# Side-chain changes in a minibinder for a peptidase M48 domain

The target is a peptidase M48 domain-containing protein from Planctomycetia.

Target sequence: MPESAPFPISSEEQRNRLLRIRRLAKTLGFEGLVEYRHVVSNSGGAQYGIGSTSDQDLLVVFAEAFERDADPDDFSLEAILAHERGHQLIVWHSKLSRILARGIELVSEEILASLIGSLIVEREQDRRDLYHKALYEAVAHGIDSTHAIRLLHDLRLLLEKAL

Starting binder: EFKVSLDEMKKILERWAERHPEHNLERILERLERILEEGLFDEEGRATLPLDSGDSLELVIREGRFFIFYKRKR

Predicted structure:
Amino acid sequence: MPESAPFPISSEEQRNRLLRIRRLAKTLGFEGLVEYRHVVSNSGGAQYGIGSTSDQDLLVVFAEAFERDADPDDFSLEAILAHERGHQLIVWHSKLSRILARGIELVSEEILASLIGSLIVEREQDRRDLYHKALYEAVAHGIDSTHAIRLLHDLRLLLEKAL
Amino acid sequence: EFKVSLDEMKKILERWAERHPEHNLERILERLERILEEGLFDEEGRATLPLDSGDSLELVIREGRFFIFYKRKR
């Protein structure tokens, strides 16, 4: 399917979006460069790019993230960015890198990034949303739902200790 | 601003691969070298490196910097 065009916005709104992204990234502790691109992407609204050092990493945010944020039944912008910050922490934080490298069951980087995101967001709704995203992904990978709840509980304890 | 070397690109891919032992690093590095030899970066500085899983890495060269982004299969 071709990429759809996002709803047009003014130059001022594009600047306001970039400023909001910068504030949230700073609050979440994201190191590196941030960009806003007013296009629709198949990335869920944001992407994390690994650079040479953590301060040369790149966070790209797309129009889709703001459409999702505007929907009360979807993920907030903060939750979307927190997931990407989770990826950054896994890359540069040696203890977190080792947790992923252990190959624990069907645990993926996506699951860990969402769990880490749930530990760093401020709002309770965002914590629940990111936890449920990790749970959904675990079940989608074939882990029994009861076991997935226990697995994610244990993983959160490991991640809390590593942070 | 420094130039992006093949060695720097390899280090970034190696760092990514350390977390993803399911992917063959040697094959990924071979594919990087082919992308560079064949000039497969577009005018925006982007190239696609396919992974055996069907997923891919988007490679981006911009302003003398190299980034990799993970792309899930559509």

All structures here are modelled, so every effect on binding is a prediction rather than a measurement.

## 1. Position 15

Q: The binder's Arg15, in its first helix, rests against the target's Val91 and Trp92. Does lysine in its place compromise predicted binding relative to the starting design?

A: No, it matches it. Lysine keeps that packing and hydrogen-bonds to Val91's backbone, so either long, positive side chain seems to serve. The mutation is not kept.

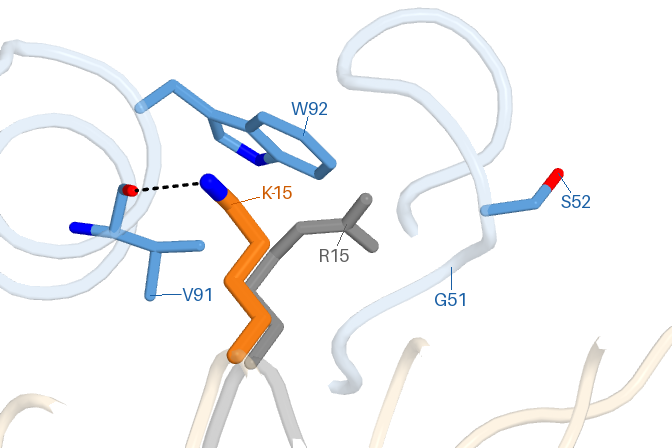
Lysine in place of Arg15 near the target's Val91 and Trp92, with the old side chain gray, the new one orange and target residues blue. Dashes in these pictures mark polar contacts in a single prediction; a bond that most other predictions lack is treated as absent in the text.

## 2. Position 20

Q: His20, in a binder loop, hydrogen-bonds to the target's Glu109. With asparagine in its place, which is predicted to bind more strongly, the mutant or the best design so far?

A: Neither; they look equivalent, and histidine stays. Asparagine only grazes the target's Leu100 and Glu109, suggesting that the hydrogen bond contributes little.

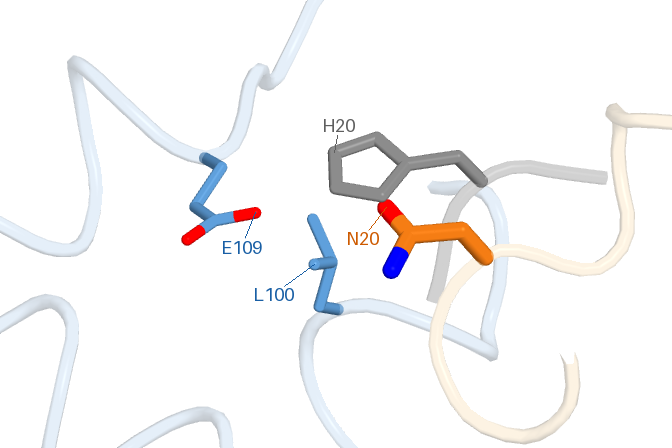
Asparagine in place of His20, with the target's Leu100 and Glu109.

## 3. Position 62

Q: Arg62, on the binder's second strand, forms a salt bridge with the target's Glu35 but also lies near its positive Arg37. How does isoleucine in place of Arg62 stack up on predicted binding?

A: Behind the best design so far, with no reliable bound arrangement. Isoleucine cannot pair with Glu35, and that probably costs more than relieving the repulsion gains.

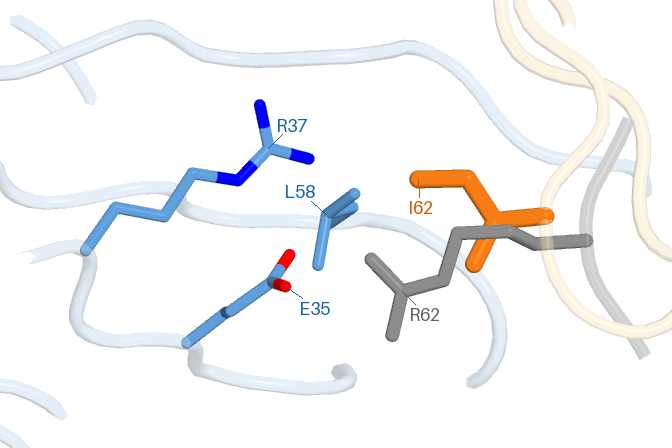
Isoleucine in place of Arg62, with the target's Glu35, Arg37 and Leu58.

## 4. Position 46

Q: Arg46, on the binder's first strand, also sits near the target's Arg37. Does glutamate in its place compromise predicted binding?

A: No, it matches the best design so far, and arginine stays. Repulsion becomes a salt bridge with Arg37, but perhaps surrounding water weakens both interactions.

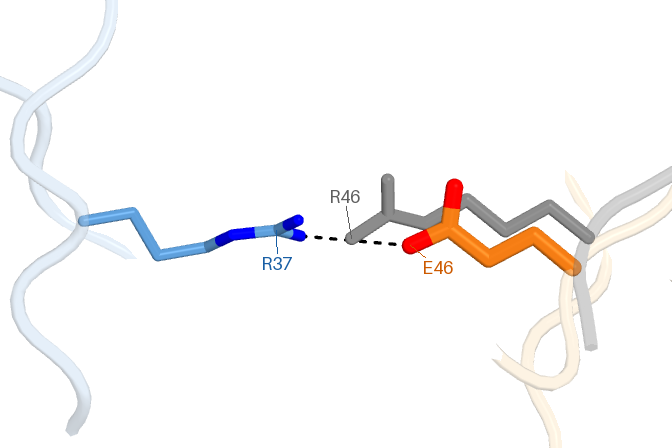
Glutamate in place of Arg46, with the target's Arg37.

## 5. Positions 2 and 69

Q: This mutant has valine in place of Phe2, a loop residue brushing the target's Gln56, and lysine in place of Phe69, which lies on the third strand against the target's Gln47, Tyr48, Gly49, Leu58 and Val60. Is it or the best design so far predicted to bind more strongly?

A: The best design so far; the mutant finds no convincing placement. A charge replacing the ring on that largely nonpolar patch is the likelier cause, though neither mutation is tested alone.

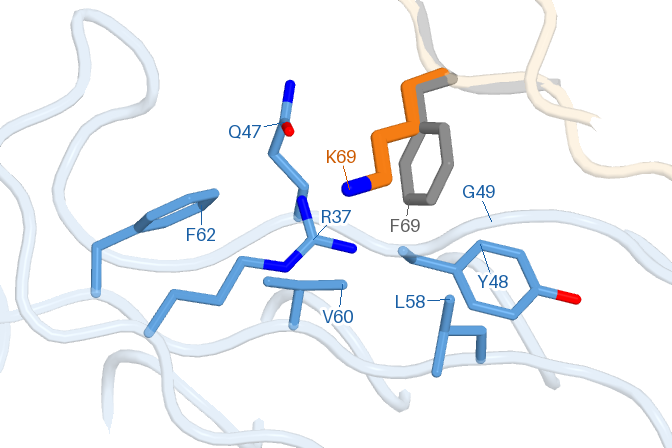
Lysine in place of Phe69, laid onto the earlier design's pose, with target residues including Gln47, Tyr48, Gly49, Leu58 and Val60.

## 6. Positions 8 and 68

Q: The binder's Glu8, in the first helix, hydrogen-bonds to the target's Ser52. Its Ile68, on the third strand, touches the target's Ile50 and pairs with it backbone to backbone. How does arginine in place of both stack up on predicted binding?

A: Behind the best design so far, without a dependable docking position. A long, charged residue at 68 may disturb the strand pairing, but the charge reversal at 8 could also contribute.

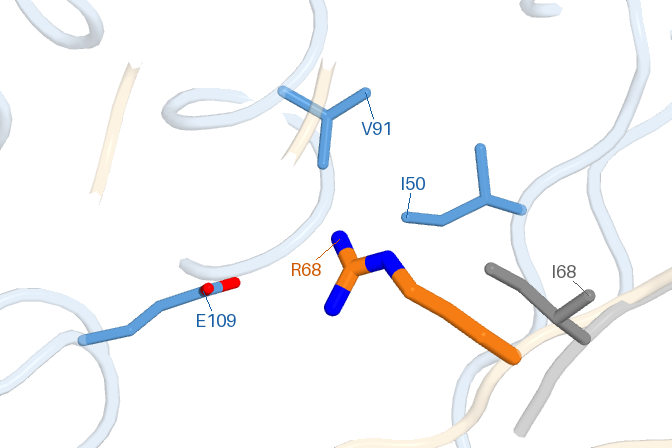
Arginine in place of Ile68, with the target's Ile50, Val91 and Glu109.

## 7. Position 67

Q: Phe67, on the binder's third strand, leans on the target's Leu58. Does valine in its place compromise predicted binding?

A: No, it's an improvement, and this becomes the best design so far. Valine meets the target's Gly49 and Ile50, while the binder's Arg65 settles against the target's Gln56. Small, branched valine suits a strand and may let the chains approach more closely.

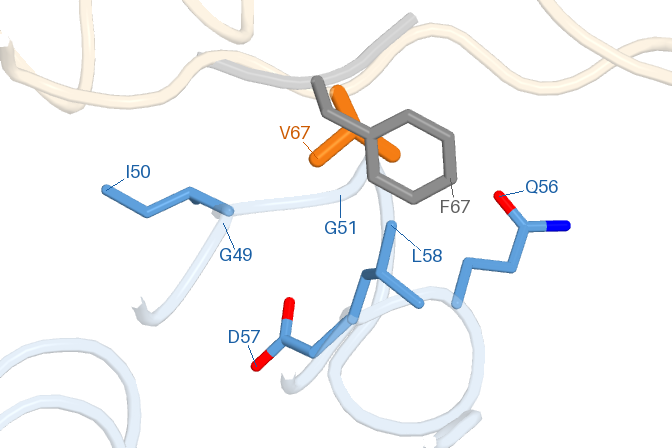
Valine in place of Phe67, with target residues including Gly49, Ile50, Gln56 and Leu58.

## 8. Position 12

Q: Ile12, in the binder's first helix, now touches the target's Gly51 and Ser52. Rank valine in its place against the best design so far: which is predicted to bind more strongly?

A: The mutant appears stronger and is carried forward. Valine also reaches the target's Ile50, although the binder's Val67 loses that contact, and the binder's Arg65 hydrogen-bonds to the backbone of the target's Asp55. A smaller nonpolar group probably seats the helix better.

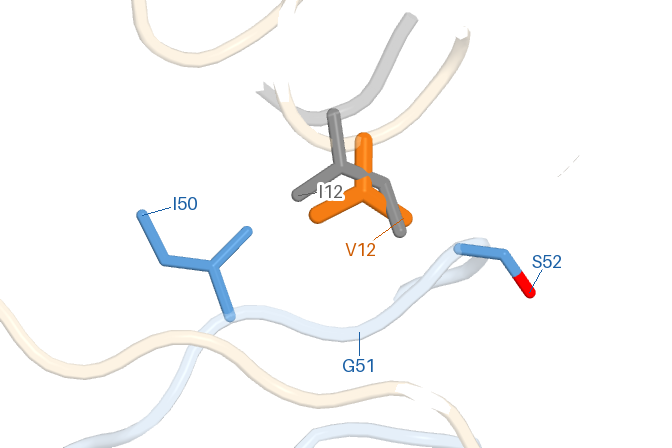
Valine in place of Ile12, with the target's Ile50, Gly51 and Ser52.

## 9. Positions 8 and 71

Q: The binder's Glu8 hydrogen-bonds to the target's Ser52, and its third-strand Lys71 to the target's Gln47. How does asparagine in place of both stack up on predicted binding?

A: Roughly level with the best design so far, so neither is kept. Asn71 preserves the bond to Gln47, while Asn8 scarcely reaches Ser52. Neither charge appears essential.

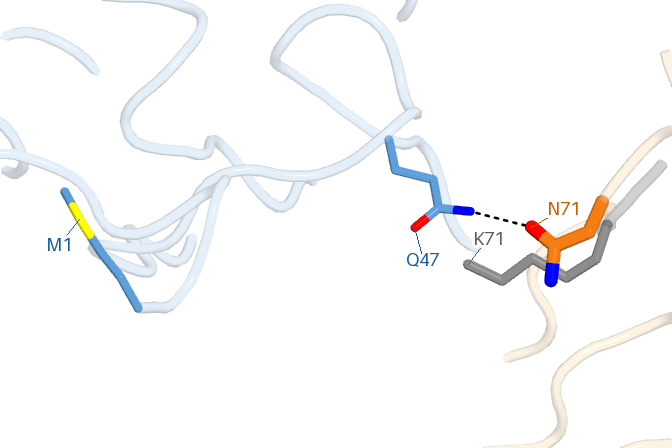
Asparagine in place of Lys71, with the target's Met1 and Gln47.

## 10. Positions 15 and 72

Q: Here tyrosine stands in place of Arg15, which contacts the target's Val91 and Trp92, and asparagine in place of Arg72, a loop residue skimming the target's Glu110. Does the pair compromise predicted binding?

A: Yes, it compromises it. Tyrosine keeps the packing and hydrogen-bonds to Val91's backbone, but Asn72 makes no lasting contact, and the binder's Arg19 loses its salt bridge to the target's Glu109. Weaker attraction to these glutamates may explain the drop; either mutation could be responsible.

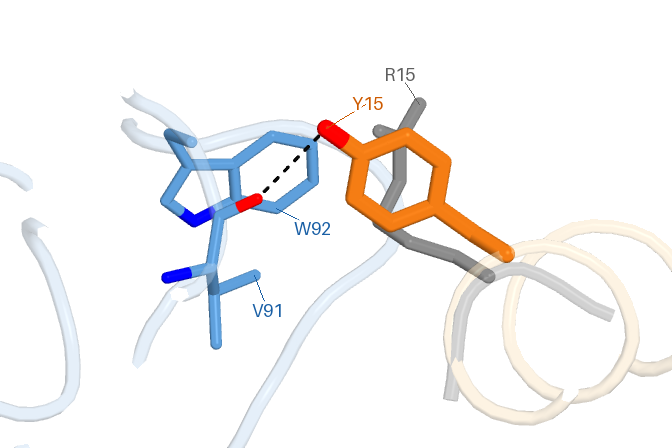
Tyrosine in place of Arg15, with the target's Val91 and Trp92.

## 11. Positions 19 and 69

Q: This mutant has alanine in place of Arg19, a first-helix residue that touches the target's Val91 and pairs with its Glu109, and glutamate in place of Phe69, which covers the target's Gln47 to Gly49, Leu58 and Val60. Is it or the best design so far predicted to bind more strongly?

A: The best design so far, by a wide margin. Ala19 touches only the target's Ser97, and Glu69 only its Gln47. The salt bridge and the nonpolar packing vanish together, so their shares cannot be separated.

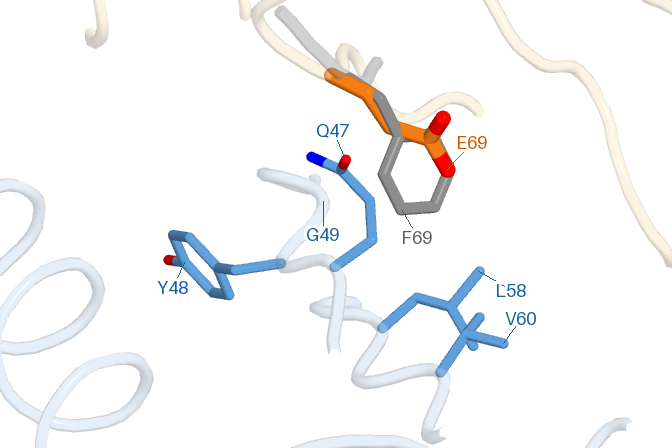
Glutamate in place of Phe69, with the target's Gln47, Tyr48, Gly49, Leu58 and Val60.

## 12. Positions 15 and 29

Q: Lysine in place of Arg15, against the target's Val91 and Trp92, now comes with phenylalanine in place of Leu29, a second-helix residue without stable target contact. How does this mutant stack up on predicted binding?

A: Ahead of the best design so far, and both mutations are kept. Lys15 retains the packing and Phe29 stays off the target, so the contacts do not explain the gain. Lysine alone was neutral earlier, hinting at an effect of Phe29 within the binder, but the background has since changed.

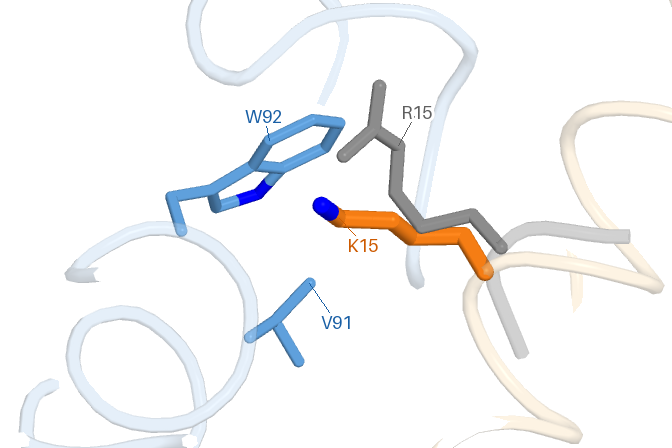
Lysine in place of Arg15, with the target's Val91 and Trp92.

## 13. Position 14

Q: Glu14, in the binder's first helix, has no consistent contact with the target. Does arginine in its place compromise predicted binding?

A: No, it matches the best design so far, and glutamate stays. Arginine does not engage the target either, which probably explains why the charge reversal is tolerated.

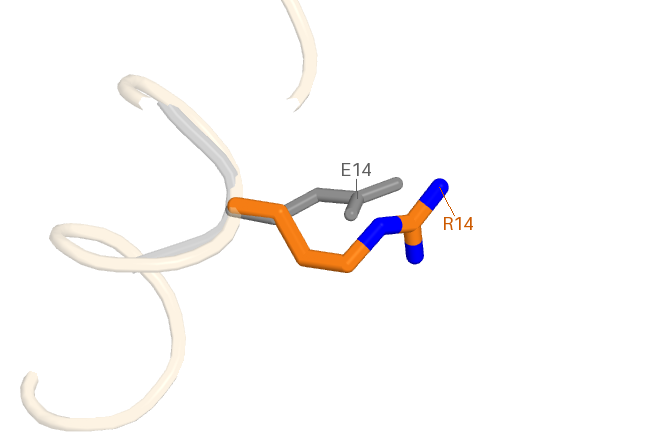
Arginine in place of Glu14, with no target residue close enough to draw.

## 14. Position 68

Q: The binder's Ile68 now meets the target's Ile50 only through their backbone hydrogen bond. Rank tyrosine in its place against the best design so far: which is predicted to bind more strongly?

A: The best design so far, by a long way; no credible complex emerges for the mutant. Tyrosine has the same backbone groups, so its bulk probably disrupts the strand's seating or the binder's fold, as arginine's may have.

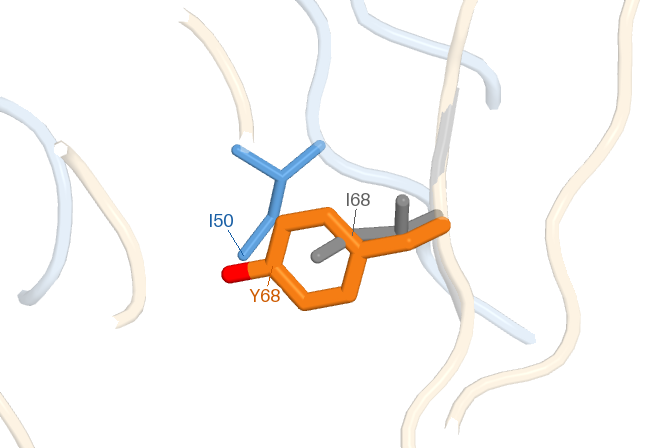
Tyrosine in place of Ile68, with the target's Ile50.

## 15. Positions 2 and 53

Q: The binder's loop residues Phe2 and Ser53 have no persistent target contact at this stage. How does aspartate in place of both stack up on predicted binding?

A: Ahead of the best design so far, and both are carried forward. Neither aspartate holds a contact with the target, so the interface offers no explanation, and neither can be credited alone.

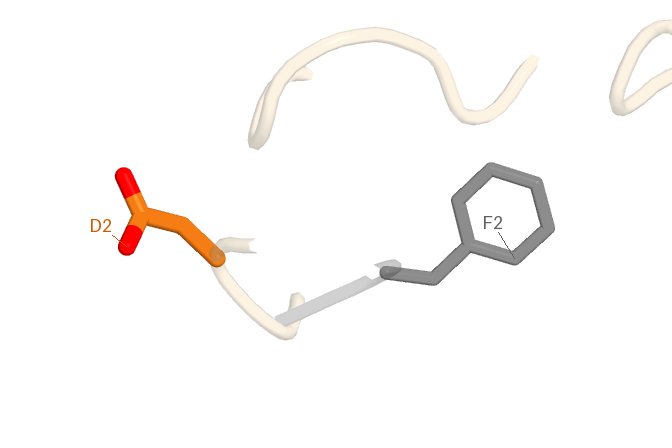
Aspartate in place of Phe2, with the old binder laid onto the new pose and no target residue close enough to draw.

## 16. Positions 12 and 67

Q: Take asparagine in place of Val12, which touches the target's Ile50, Gly51 and Ser52, and tyrosine in place of Val67, which touches its Gly49 and Leu58. Does the pair compromise predicted binding?

A: Yes, severely. Asn12 hydrogen-bonds to the backbone of Ile50 and Gly51, and Tyr67 keeps only Leu58. The binder's Lys15, Trp16 and Arg65 lose their packing on the target's Val91, Ile50 and Leu33, respectively. Polarity at 12, renewed bulk at 67, or both probably spoil the close fit.

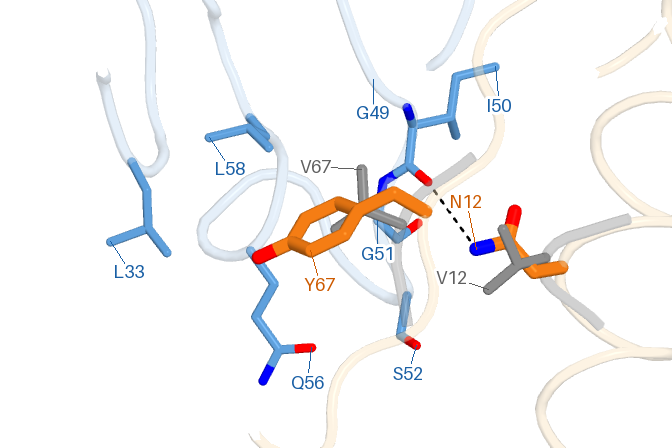
Tyrosine in place of Val67 and asparagine in place of Val12, with target residues including Gly49, Ile50, Gly51, Ser52 and Leu58.

## What this target wants

The best design overall is mutant 15, which carries Asp2, Val12, Lys15, Phe29, Asp53 and Val67. It has a confidently modelled interface and is predicted to bind far better than the starting design.

Final binder: EDKVSLDEMKKVLEKWAERHPEHNLERIFERLERILEEGLFDEEGRATLPLDDGDSLELVIREGRFVIFYKRKR

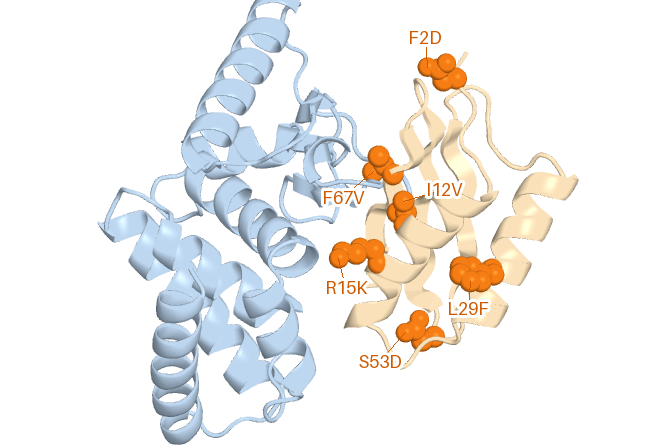
The final complex, with the target pale blue, the binder pale orange and side chains that differ from the start as orange spheres.

The predictions favor a close fit between the binder's third strand and the target's Gln47 to Ile50. That means small, nonpolar valine at 67, isoleucine at 68, and phenylalanine at 69 covering the target's Leu58 and Val60.

On the first helix, they favor valine at 12 and tryptophan at 16 near the target's Ile50, with lysine or arginine at 15 against its Val91 and Trp92. The binder's Arg19, Arg62 and Arg72 pair with the target's Glu109, Glu35 and Glu110, though only Arg62 is tested alone. Binder positions 14, 20 and 46 look tolerant.

The predictions argue against bulk at 67 or 68 and against losing Arg62. From paired mutations, they also caution against charge at 69 and polarity at 12. A new hydrogen bond or salt bridge does not by itself ensure better predicted binding.